The binder, a nanobody, covers a patch of loops, short stretches of strand and one face of a helix on an isochorismatase-like domain-containing protein from Alphaproteobacteria. Every structure and outcome here is a computer prediction, with no laboratory measurement behind it.

Target: MSSRDLFGVTEADPPVLVCADLQCEYLAEGRKHLIADGDVIMARCRQLIALWRDNLWPVIHLKRIAQAAWFNPASNLTNWLDDFKPRPGELAFEHPLPSAYSSARFAEYMSNMRSMRCVLLGFSLDETVLSTVVDGFHRSHRYQVIADAVACRQACVGDVASYKLVVTKVISNFAGVLDSAELIGASGRLAV

Starting nanobody: QVQLQESGGGLVQAGGSLRLSCAASGRTSSTYIMGWFRQAPGKEREFVAAVLLSFDFTYYADSVKGRFTISRDNAKNTVFLQMNSLKPEDTAVYYCAGSRRFSSLAAEQAYAYWGKGTQVTVSS

Computed backbone of the complex, before any changes:
């Protein structure tokens, strides 16, 4: 393996993984936010989170919490999915609106870390992810969305695969888009 | 390249307070995170608190959140741990640590620089 870091990462500027809303609400049958292809997408998320943890790179968790019919803290559906609970030292930010920037603390974090490379995965591509990357673009915050580690809601126009392609194309105007194979194959390891 | 020296430990009664200091010297500009860890007799070293030095972003272990406060004085290259409402289970050797890169805040393997530790004993 070459001594070069993933994405040109240095000791001072490691990539940051942002995990959008890996919560029970998105797997709840009969609810508006149920995602498509959940098992496959979650498997990829686990692989990427493990990669970040193995390299001691920062992992950040977004949690949707709202006074609404969905993401309501009165329900157990706001809970992290079992495999996706934050570990000690991993930051977590609650956001009431779809954009992660509706969390004042997240906005502060990103404003002070503008030079960092942020990799984004999780749920849903067509709401939290979309809203966050558009908002981030206007704040000069750069995201790389991992196409095979994000999920669209099952209730969508047309078939889910076509819908996901369209939403991903829209997102590419505001963020970079990679699949996990491109990300992993670029380095395989971080030299520190 | 960075030397860390803790001070401010001691014996205190439960419910009391202590303020730990960590003075950093050497090439401190290469340090991105300062943290506090502790090790009780017979236990593994555990994370307590950390601060990202670029903008004073703080993070705390659940066991100390609301009771301990990490802060710093950039002019003096010093990081503080204010420990309030101390409990006997807070008894430990407290270590100051520094990371050469922005990384996981609680993973001790990410910290390159370590002080020698200061004893905190909380009597019941």
């Amino acid at each position: 393996m070459s001594s070069r870091d993933l994405f040109g990462v240095t000791e001072a500027d490691p990539p940051v993984l942002v995990c959008a809303d890996l919560q029970c609400e998105y797997l709840a049958e009969g609810r508006k936010h149920l995602i498509a292809d959940g098992d496959v997408i979650m498997a990829r998320c686990r692989q990427l989170i493990a990669l970040w943890r193995d390299n001691l790179w920062p992992v950040i968790h977004l949690k949707r919490i709202a006074q609404a019919a969905w993401f309501n803290p009165a329900s157990n559906l706001t809970n992290w999915l079992d495999d996706f609970k934050p570990r000690p030292g991993e930051l977590a930010f609650e956001h009431p609106l779809p954009s992660a920037y509706s969390s004042a603390r997240f906005a502060e974090y990103m404003s002070n870390m503008r030079s960092m490379r942020c990799v984004l995965l999780g749920f849903s591509l067509d709401e939290t992810v979309l809203s966050t990357v558009v908002d981030g673009f206007h704040r000069s915050h750069r995201y790389q969305v991992i196409a095979d580690a994000v999920a669209c809601r099952q209730a969508c126009v047309g078939d889910v695969a076509s819908y996901k392609l369209v939403v991903t194309k829209v997102i590419s105007n505001f963020a970079g888009v990679l699949d996990s194979a491109e990300l992993i194959g670029a380095s395989g390891r971080l030299a520190v | 390249q960075v030397q860390l020296q803790e001070s401010g430990g001691g014996l205190v009664q439960a419910g009391g307070s202590l303020r730990l200091s960590c003075a950093a010297s050497g090439r401190t500009s290469s340090t991105y995170i300062m943290g506090w860890f502790r090790q009780a007799p017979g236990k593994e070293r555990e994370f307590v608190a950390a601060v990202l030095l670029s903008f004073d972003f703080t993070y705390y272990a659940d066991s100390v959140k609301g009771r301990f406060t990490i802060s710093r004085d950039n002019a003096k290259n010093t990081v503080f741990l204010q420990m309030n409402s101390l409990k006997p289970e807070d008894t430990a050797v407290y270590y100051c640590a520094g990371s050469r890169r922005f990384s996981s805040l609680a993973a001790e393997q990410a910290y390159a620089y370590w002080g020698k530790g200061t004893q905190v004993t909380v009597s019941s």

Residues are numbered sequentially along each chain, not by an antibody scheme. Every replacement is made in the running best, initially the starting nanobody, whose binding loops are CDR1, CDR2 and CDR3.

## Variant 1

Does changing phenylalanine 57 to leucine make the binder stickier?

No, it is predicted to be less sticky. In CDR2, Phe57 lies against the target's Leu91, Phe93, Arg105 and Tyr109. Leucine yields no reliable pose, perhaps because this surface needs a broad ring.

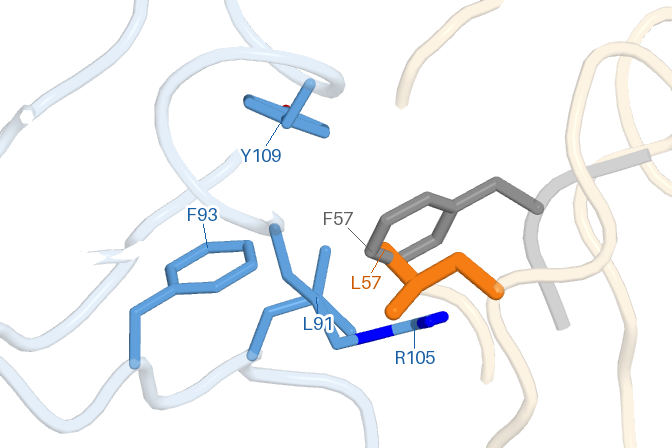
Phenylalanine 57 to leucine near Leu91, Phe93, Arg105 and Tyr109, with the old side chain gray, the new one orange and target residues blue. Each close-up shows one of several predicted models, with close polar atoms joined by dashes; the text goes by what most predictions agree on, which may be fewer bonds.

## Variant 2

True or false: changing tyrosine 59 to arginine weakens predicted binding.

True, it weakens. Tyr59 in CDR2 rests on the target's Pro88, Gly89 and Leu91 and hydrogen-bonds to the Gly89 backbone. Arginine leaves the pose uncertain; a flexible, charged chain may substitute poorly for the ring.

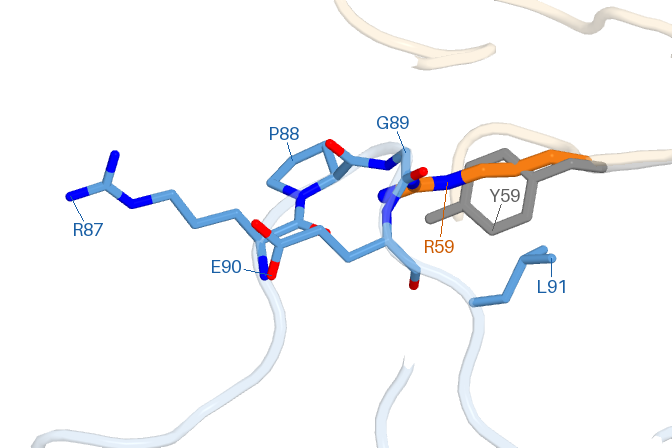
Tyrosine 59 to arginine, overlaid on the earlier pose, near target residues Arg87 through Leu91.

## Variant 3

What's the likely effect of phenylalanine 57 to tyrosine?

Likely a large gain in binding. The ring keeps the target's Leu91 and Phe93 and gives up Arg105 and Tyr109, while the binder's Phe55 picks up the target's Phe93 and Arg105. Tyr57 also hydrogen-bonds to the target's Ala92 backbone, suggesting that its hydroxyl helps seat the loop. This becomes the running best.

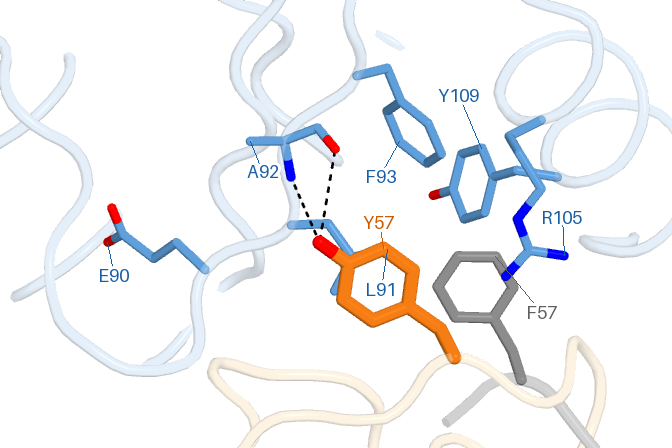
Phenylalanine 57 to tyrosine near the target's Leu91, Ala92, Phe93, Arg105 and Tyr109.

## Variant 4

Do threonine 31 to leucine, serine 103 to glycine, serine 104 to asparagine and glutamate 108 to arginine make the binder stickier?

Yes, stickier in the prediction. In CDR3, Gly103 loses serine's hydrogen bond to the target's Leu56 backbone, while Asn104 keeps one to the target's Pro88 backbone and adds contact with Gly89. Binder positions 31 and 108 make no lasting contact, but CDR1 now reaches the target's Arg114. All four replacements carry forward, their separate contributions unknown.

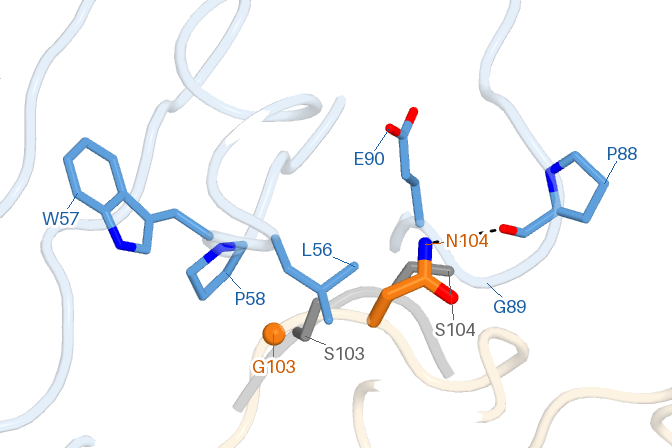
Serine 104 to asparagine and serine 103 to glycine near the target's Leu56, Pro58, Pro88 and Gly89.

## Variant 5

True or false: serine 54 to glutamate, tyrosine 57 to phenylalanine, arginine 101 to leucine and leucine 105 to methionine together weaken predicted binding.

True, and greatly. No dependable pose remains. The original residues touch the target's Asn112, the Leu91 strand, Pro14 and Gly89, respectively. Undoing Tyr57 plausibly hurts, but any of the four could contribute.

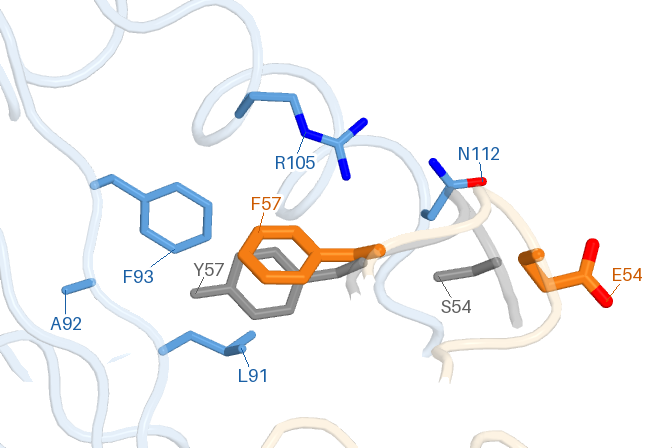
Tyrosine 57 to phenylalanine and serine 54 to glutamate near the target's Leu91, Ala92, Phe93 and Asn112.

## Variant 6

What's the likely effect of phenylalanine 102 to aspartate?

Likely a gain in binding. Phe102 in CDR3 touches the target's Pro58, Leu91 and Tyr109. Aspartate keeps Pro58 and hydrogen-bonds to Tyr109, while the binder's Asn104 gains a backbone hydrogen bond with the target's Leu56. A small acceptor seems to suit this spot better than a large ring. Asp102 joins the running best.

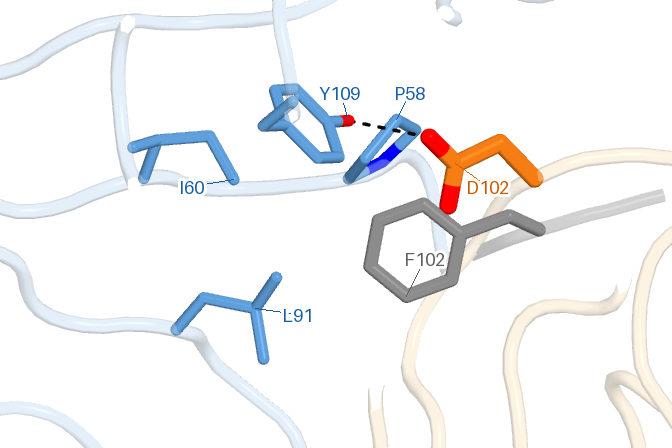
Phenylalanine 102 to aspartate near the target's Pro58, Ile60, Leu91 and Tyr109.

## Variant 7

Do tyrosine 32 to valine, phenylalanine 55 to leucine, arginine 100 to glutamate and aspartate 102 to phenylalanine make the binder stickier?

No, it is predicted to be far less sticky. Val32 and Glu100 both lose the target's Arg114, and Leu55 trades the target's Asn112 for Arg105. Phe102 touches the target's helix but cannot hydrogen-bond to Tyr109. The blame may be shared.

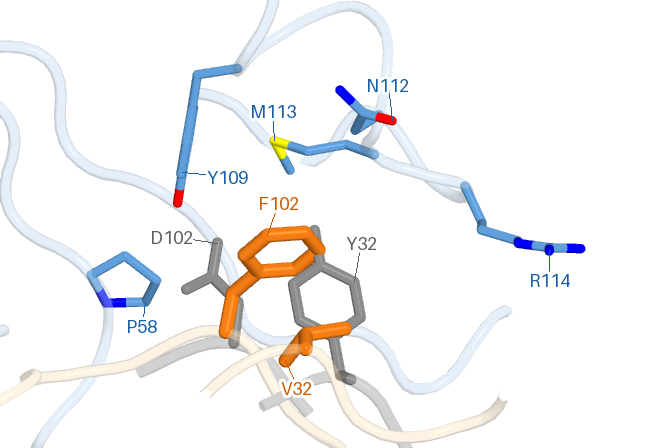
Aspartate 102 to phenylalanine and tyrosine 32 to valine near the target's Pro58, Tyr109 and Arg114.

## Variant 8

True or false: tyrosine 32 to phenylalanine, arginine 100 to threonine, asparagine 104 to glutamine and leucine 105 to valine together weaken predicted binding.

True, by a wide margin. Phe32 loses the target's Arg114, though Thr100 keeps its backbone bond there. Gln104 trades its bond to the target's Pro88 for bonds to Trp57 and Glu90. Val105 loses the target's Leu91 and a backbone bond with Gly89. The new contacts apparently cannot offset the losses.

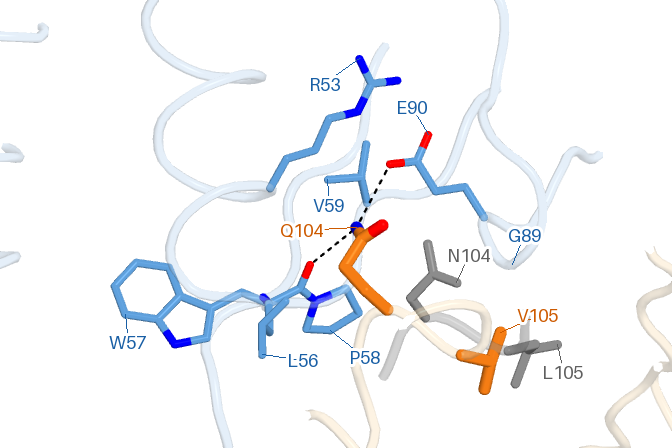
Asparagine 104 to glutamine and leucine 105 to valine near the target's Arg53, Leu56, Trp57, Gly89 and Glu90.

## Variant 9

What's the likely effect of serine 30 to threonine?

Likely no real change in binding. Both CDR1 residues only graze the target's Arg114, so the extra methyl probably has little to meet. Ser30 stays.

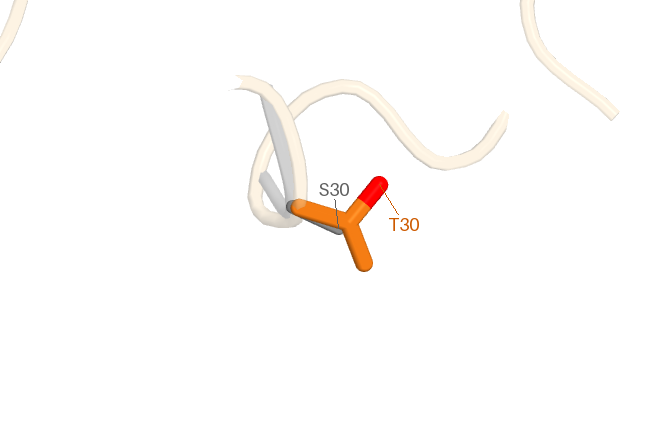
Serine 30 to threonine, with no target residue near enough to draw.

## Variant 10

Do serine 30 to threonine, tyrosine 57 to serine, tyrosine 59 to alanine and glycine 103 to serine make the binder stickier?

No, predicted binding falls sharply. Ser57 keeps only the target's Leu91, and Ala59 loses the hydrogen bond to the target's Gly89. Thr30 makes no lasting contact, and Ser103 only brushes the surface. Removing both rings is a plausible cause, though not an isolated one.

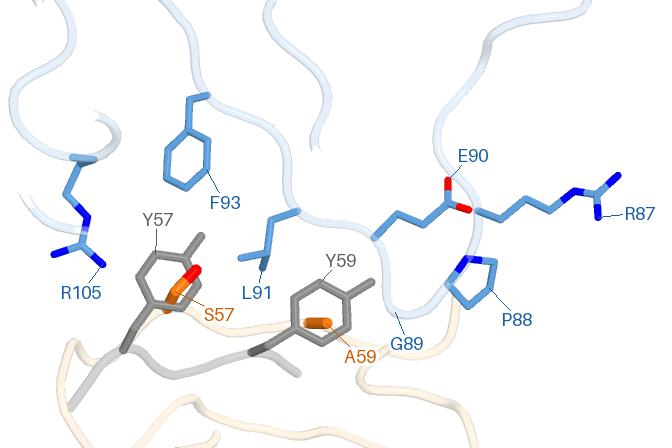
Tyrosine 57 to serine and tyrosine 59 to alanine near the target's Gly89, Leu91, Phe93 and Arg105.

## Variant 11

True or false: tyrosine 32 to phenylalanine, phenylalanine 55 to tyrosine, arginine 101 to aspartate and glycine 103 to alanine together weaken predicted binding.

True, severely. The pose becomes uncertain, obscuring the cause. Phe55 normally lies on the target's helix, and Arg101 hydrogen-bonds to the target's Glu11 backbone. Aspartate might be repelled by that glutamate.

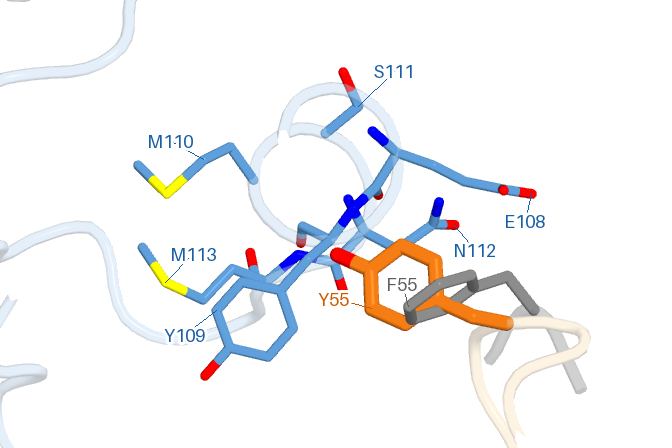
Phenylalanine 55 to tyrosine, overlaid on the earlier pose, near target residues Glu108 through Met113.

## Variant 12

What's the likely effect of arginine 100 to methionine?

Likely little change in binding. This CDR3 position hydrogen-bonds to the target's Arg114 through its backbone, which methionine does too. Arg100 stays.

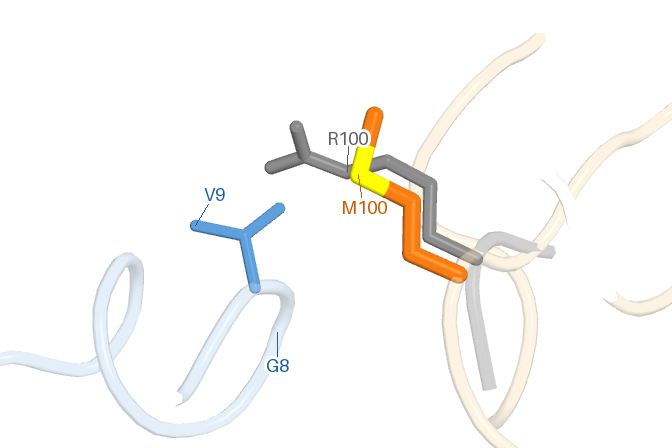
Arginine 100 to methionine near the target's Gly8 and Val9.

## Variant 13

Does changing aspartate 102 to valine make the binder stickier?

No, less sticky in the prediction. Valine still touches the target's Pro58 but loses the hydrogen bond to Tyr109, suggesting that small size alone is not enough.

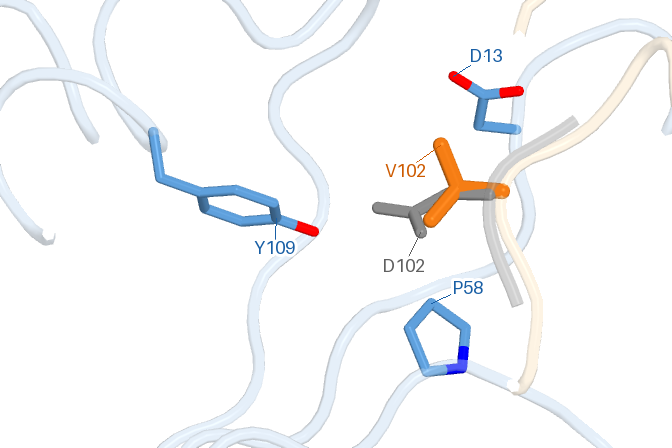
Aspartate 102 to valine near the target's Asp13, Pro58 and Tyr109.

## Variant 14

True or false: changing asparagine 104 to histidine weakens predicted binding.

True, it weakens. Histidine keeps the hydrogen bonds to the target's Leu56 and Pro88 and adds packing against Leu56, while the binder's Arg101 loses the target's Ala12. These contacts do not clearly explain the decline.

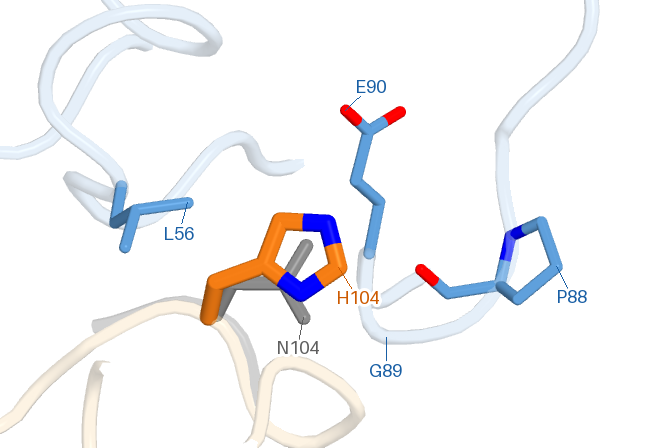
Asparagine 104 to histidine near the target's Leu56, Pro88, Gly89 and Glu90.

## Variant 15

What's the likely effect of alanine 110 to valine?

Likely a gain in binding. Both CDR3 residues only skim the target's Leu56, so the benefit may be indirect. The binder's Leu31 gains a backbone hydrogen bond to the target's Arg114, and the binder's Arg101 and Asn104 settle against Glu11 and Leu56, respectively. Val110 carries forward.

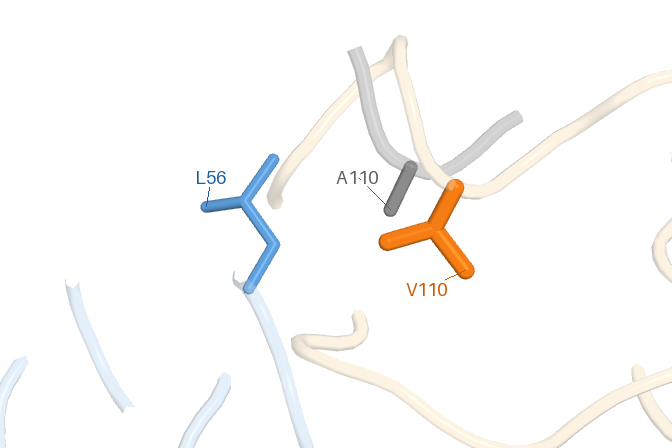
Alanine 110 to valine near the target's Leu56.

## Variant 16

Does changing glycine 103 to methionine make the binder stickier?

No, it is predicted to be much less sticky. Where glycine makes only slight contact, methionine presses against the target's Pro14, Leu56, Trp57 and Pro58. However, CDR1 loses its backbone bonds to the target's Arg114, and the binder's Tyr57 loses the target's Arg105. The bulk may pry the interface apart.

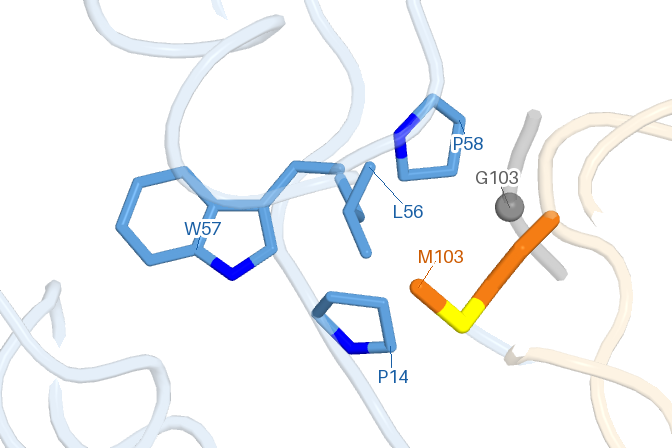
Glycine 103 to methionine near the target's Pro14, Leu56, Trp57 and Pro58.

## Variant 17

True or false: changing tyrosine 59 to aspartate weakens predicted binding.

True, greatly. Aspartate loses the target's Gly89 and Leu91, the pose shifts, and contacts with the target's Arg105, Asn112 and Arg114 are lost elsewhere. Since both charges fare poorly here, tyrosine's ring and reach probably matter.

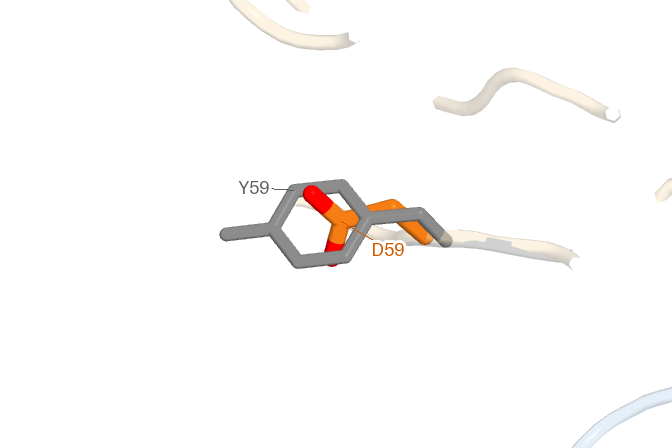
Tyrosine 59 to aspartate, with the old binder overlaid on the new pose and no target residue near enough to draw.

## Variant 18

What's the likely effect of serine 30 to asparagine?

Likely about the same binding. Both residues hydrogen-bond to the target's Arg114 through their backbone, so the side chain seems to matter little. Ser30 stays.

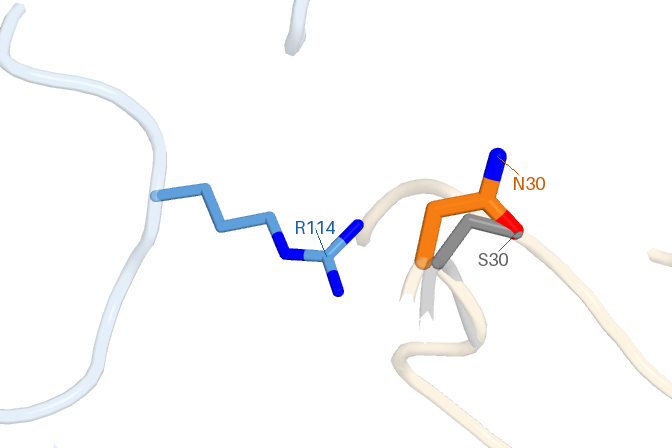
Serine 30 to asparagine near the target's Arg114.

## What the target wants

Variant 15 is the best overall, with a confidently modelled interface and far better predicted binding than the start. It carries Leu31, Tyr57, Asp102, Gly103, Asn104, Arg108 and Val110.

Final nanobody: QVQLQESGGGLVQAGGSLRLSCAASGRTSSLYIMGWFRQAPGKEREFVAAVLLSFDYTYYADSVKGRFTISRDNAKNTVFLQMNSLKPEDTAVYYCAGSRRDGNLAARQVYAYWGKGTQVTVSS

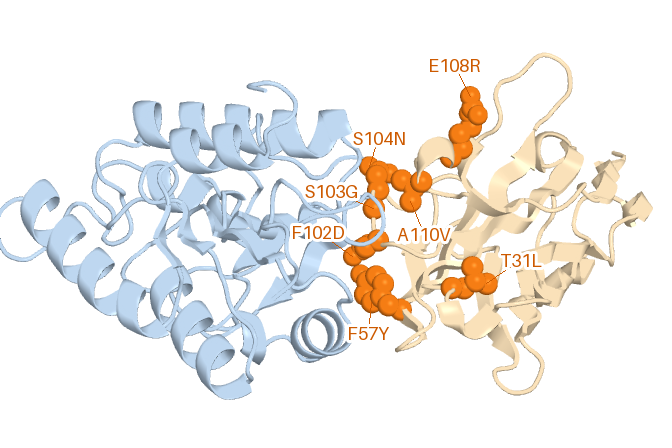
The final complex, with the target pale blue, the binder pale orange and side chains that differ from the start as orange spheres.

In CDR2, the predictions favor tyrosine at 57, against the target's Leu91, Phe93 and Arg105, and at 59, against Gly89 and Leu91. The binder's Phe55 covers the neighboring helix, though it is never replaced alone.

In CDR3, they favor a small hydrogen-bond acceptor at 102 for the target's Tyr109, glycine at 103, asparagine at 104 between the target's Leu56 and Pro88, and valine over alanine at 110. The binder's Arg101 and Leu105 also hold the interface but are never replaced alone. Positions 30 and 100 meet the target's Arg114 through their backbones and tolerate the single replacements tried.

The predictions argue against losing either CDR2 tyrosine ring, a charge at 59, a hydrophobic side chain at 102, bulk at 103 and histidine at 104, even when a replacement adds local contacts.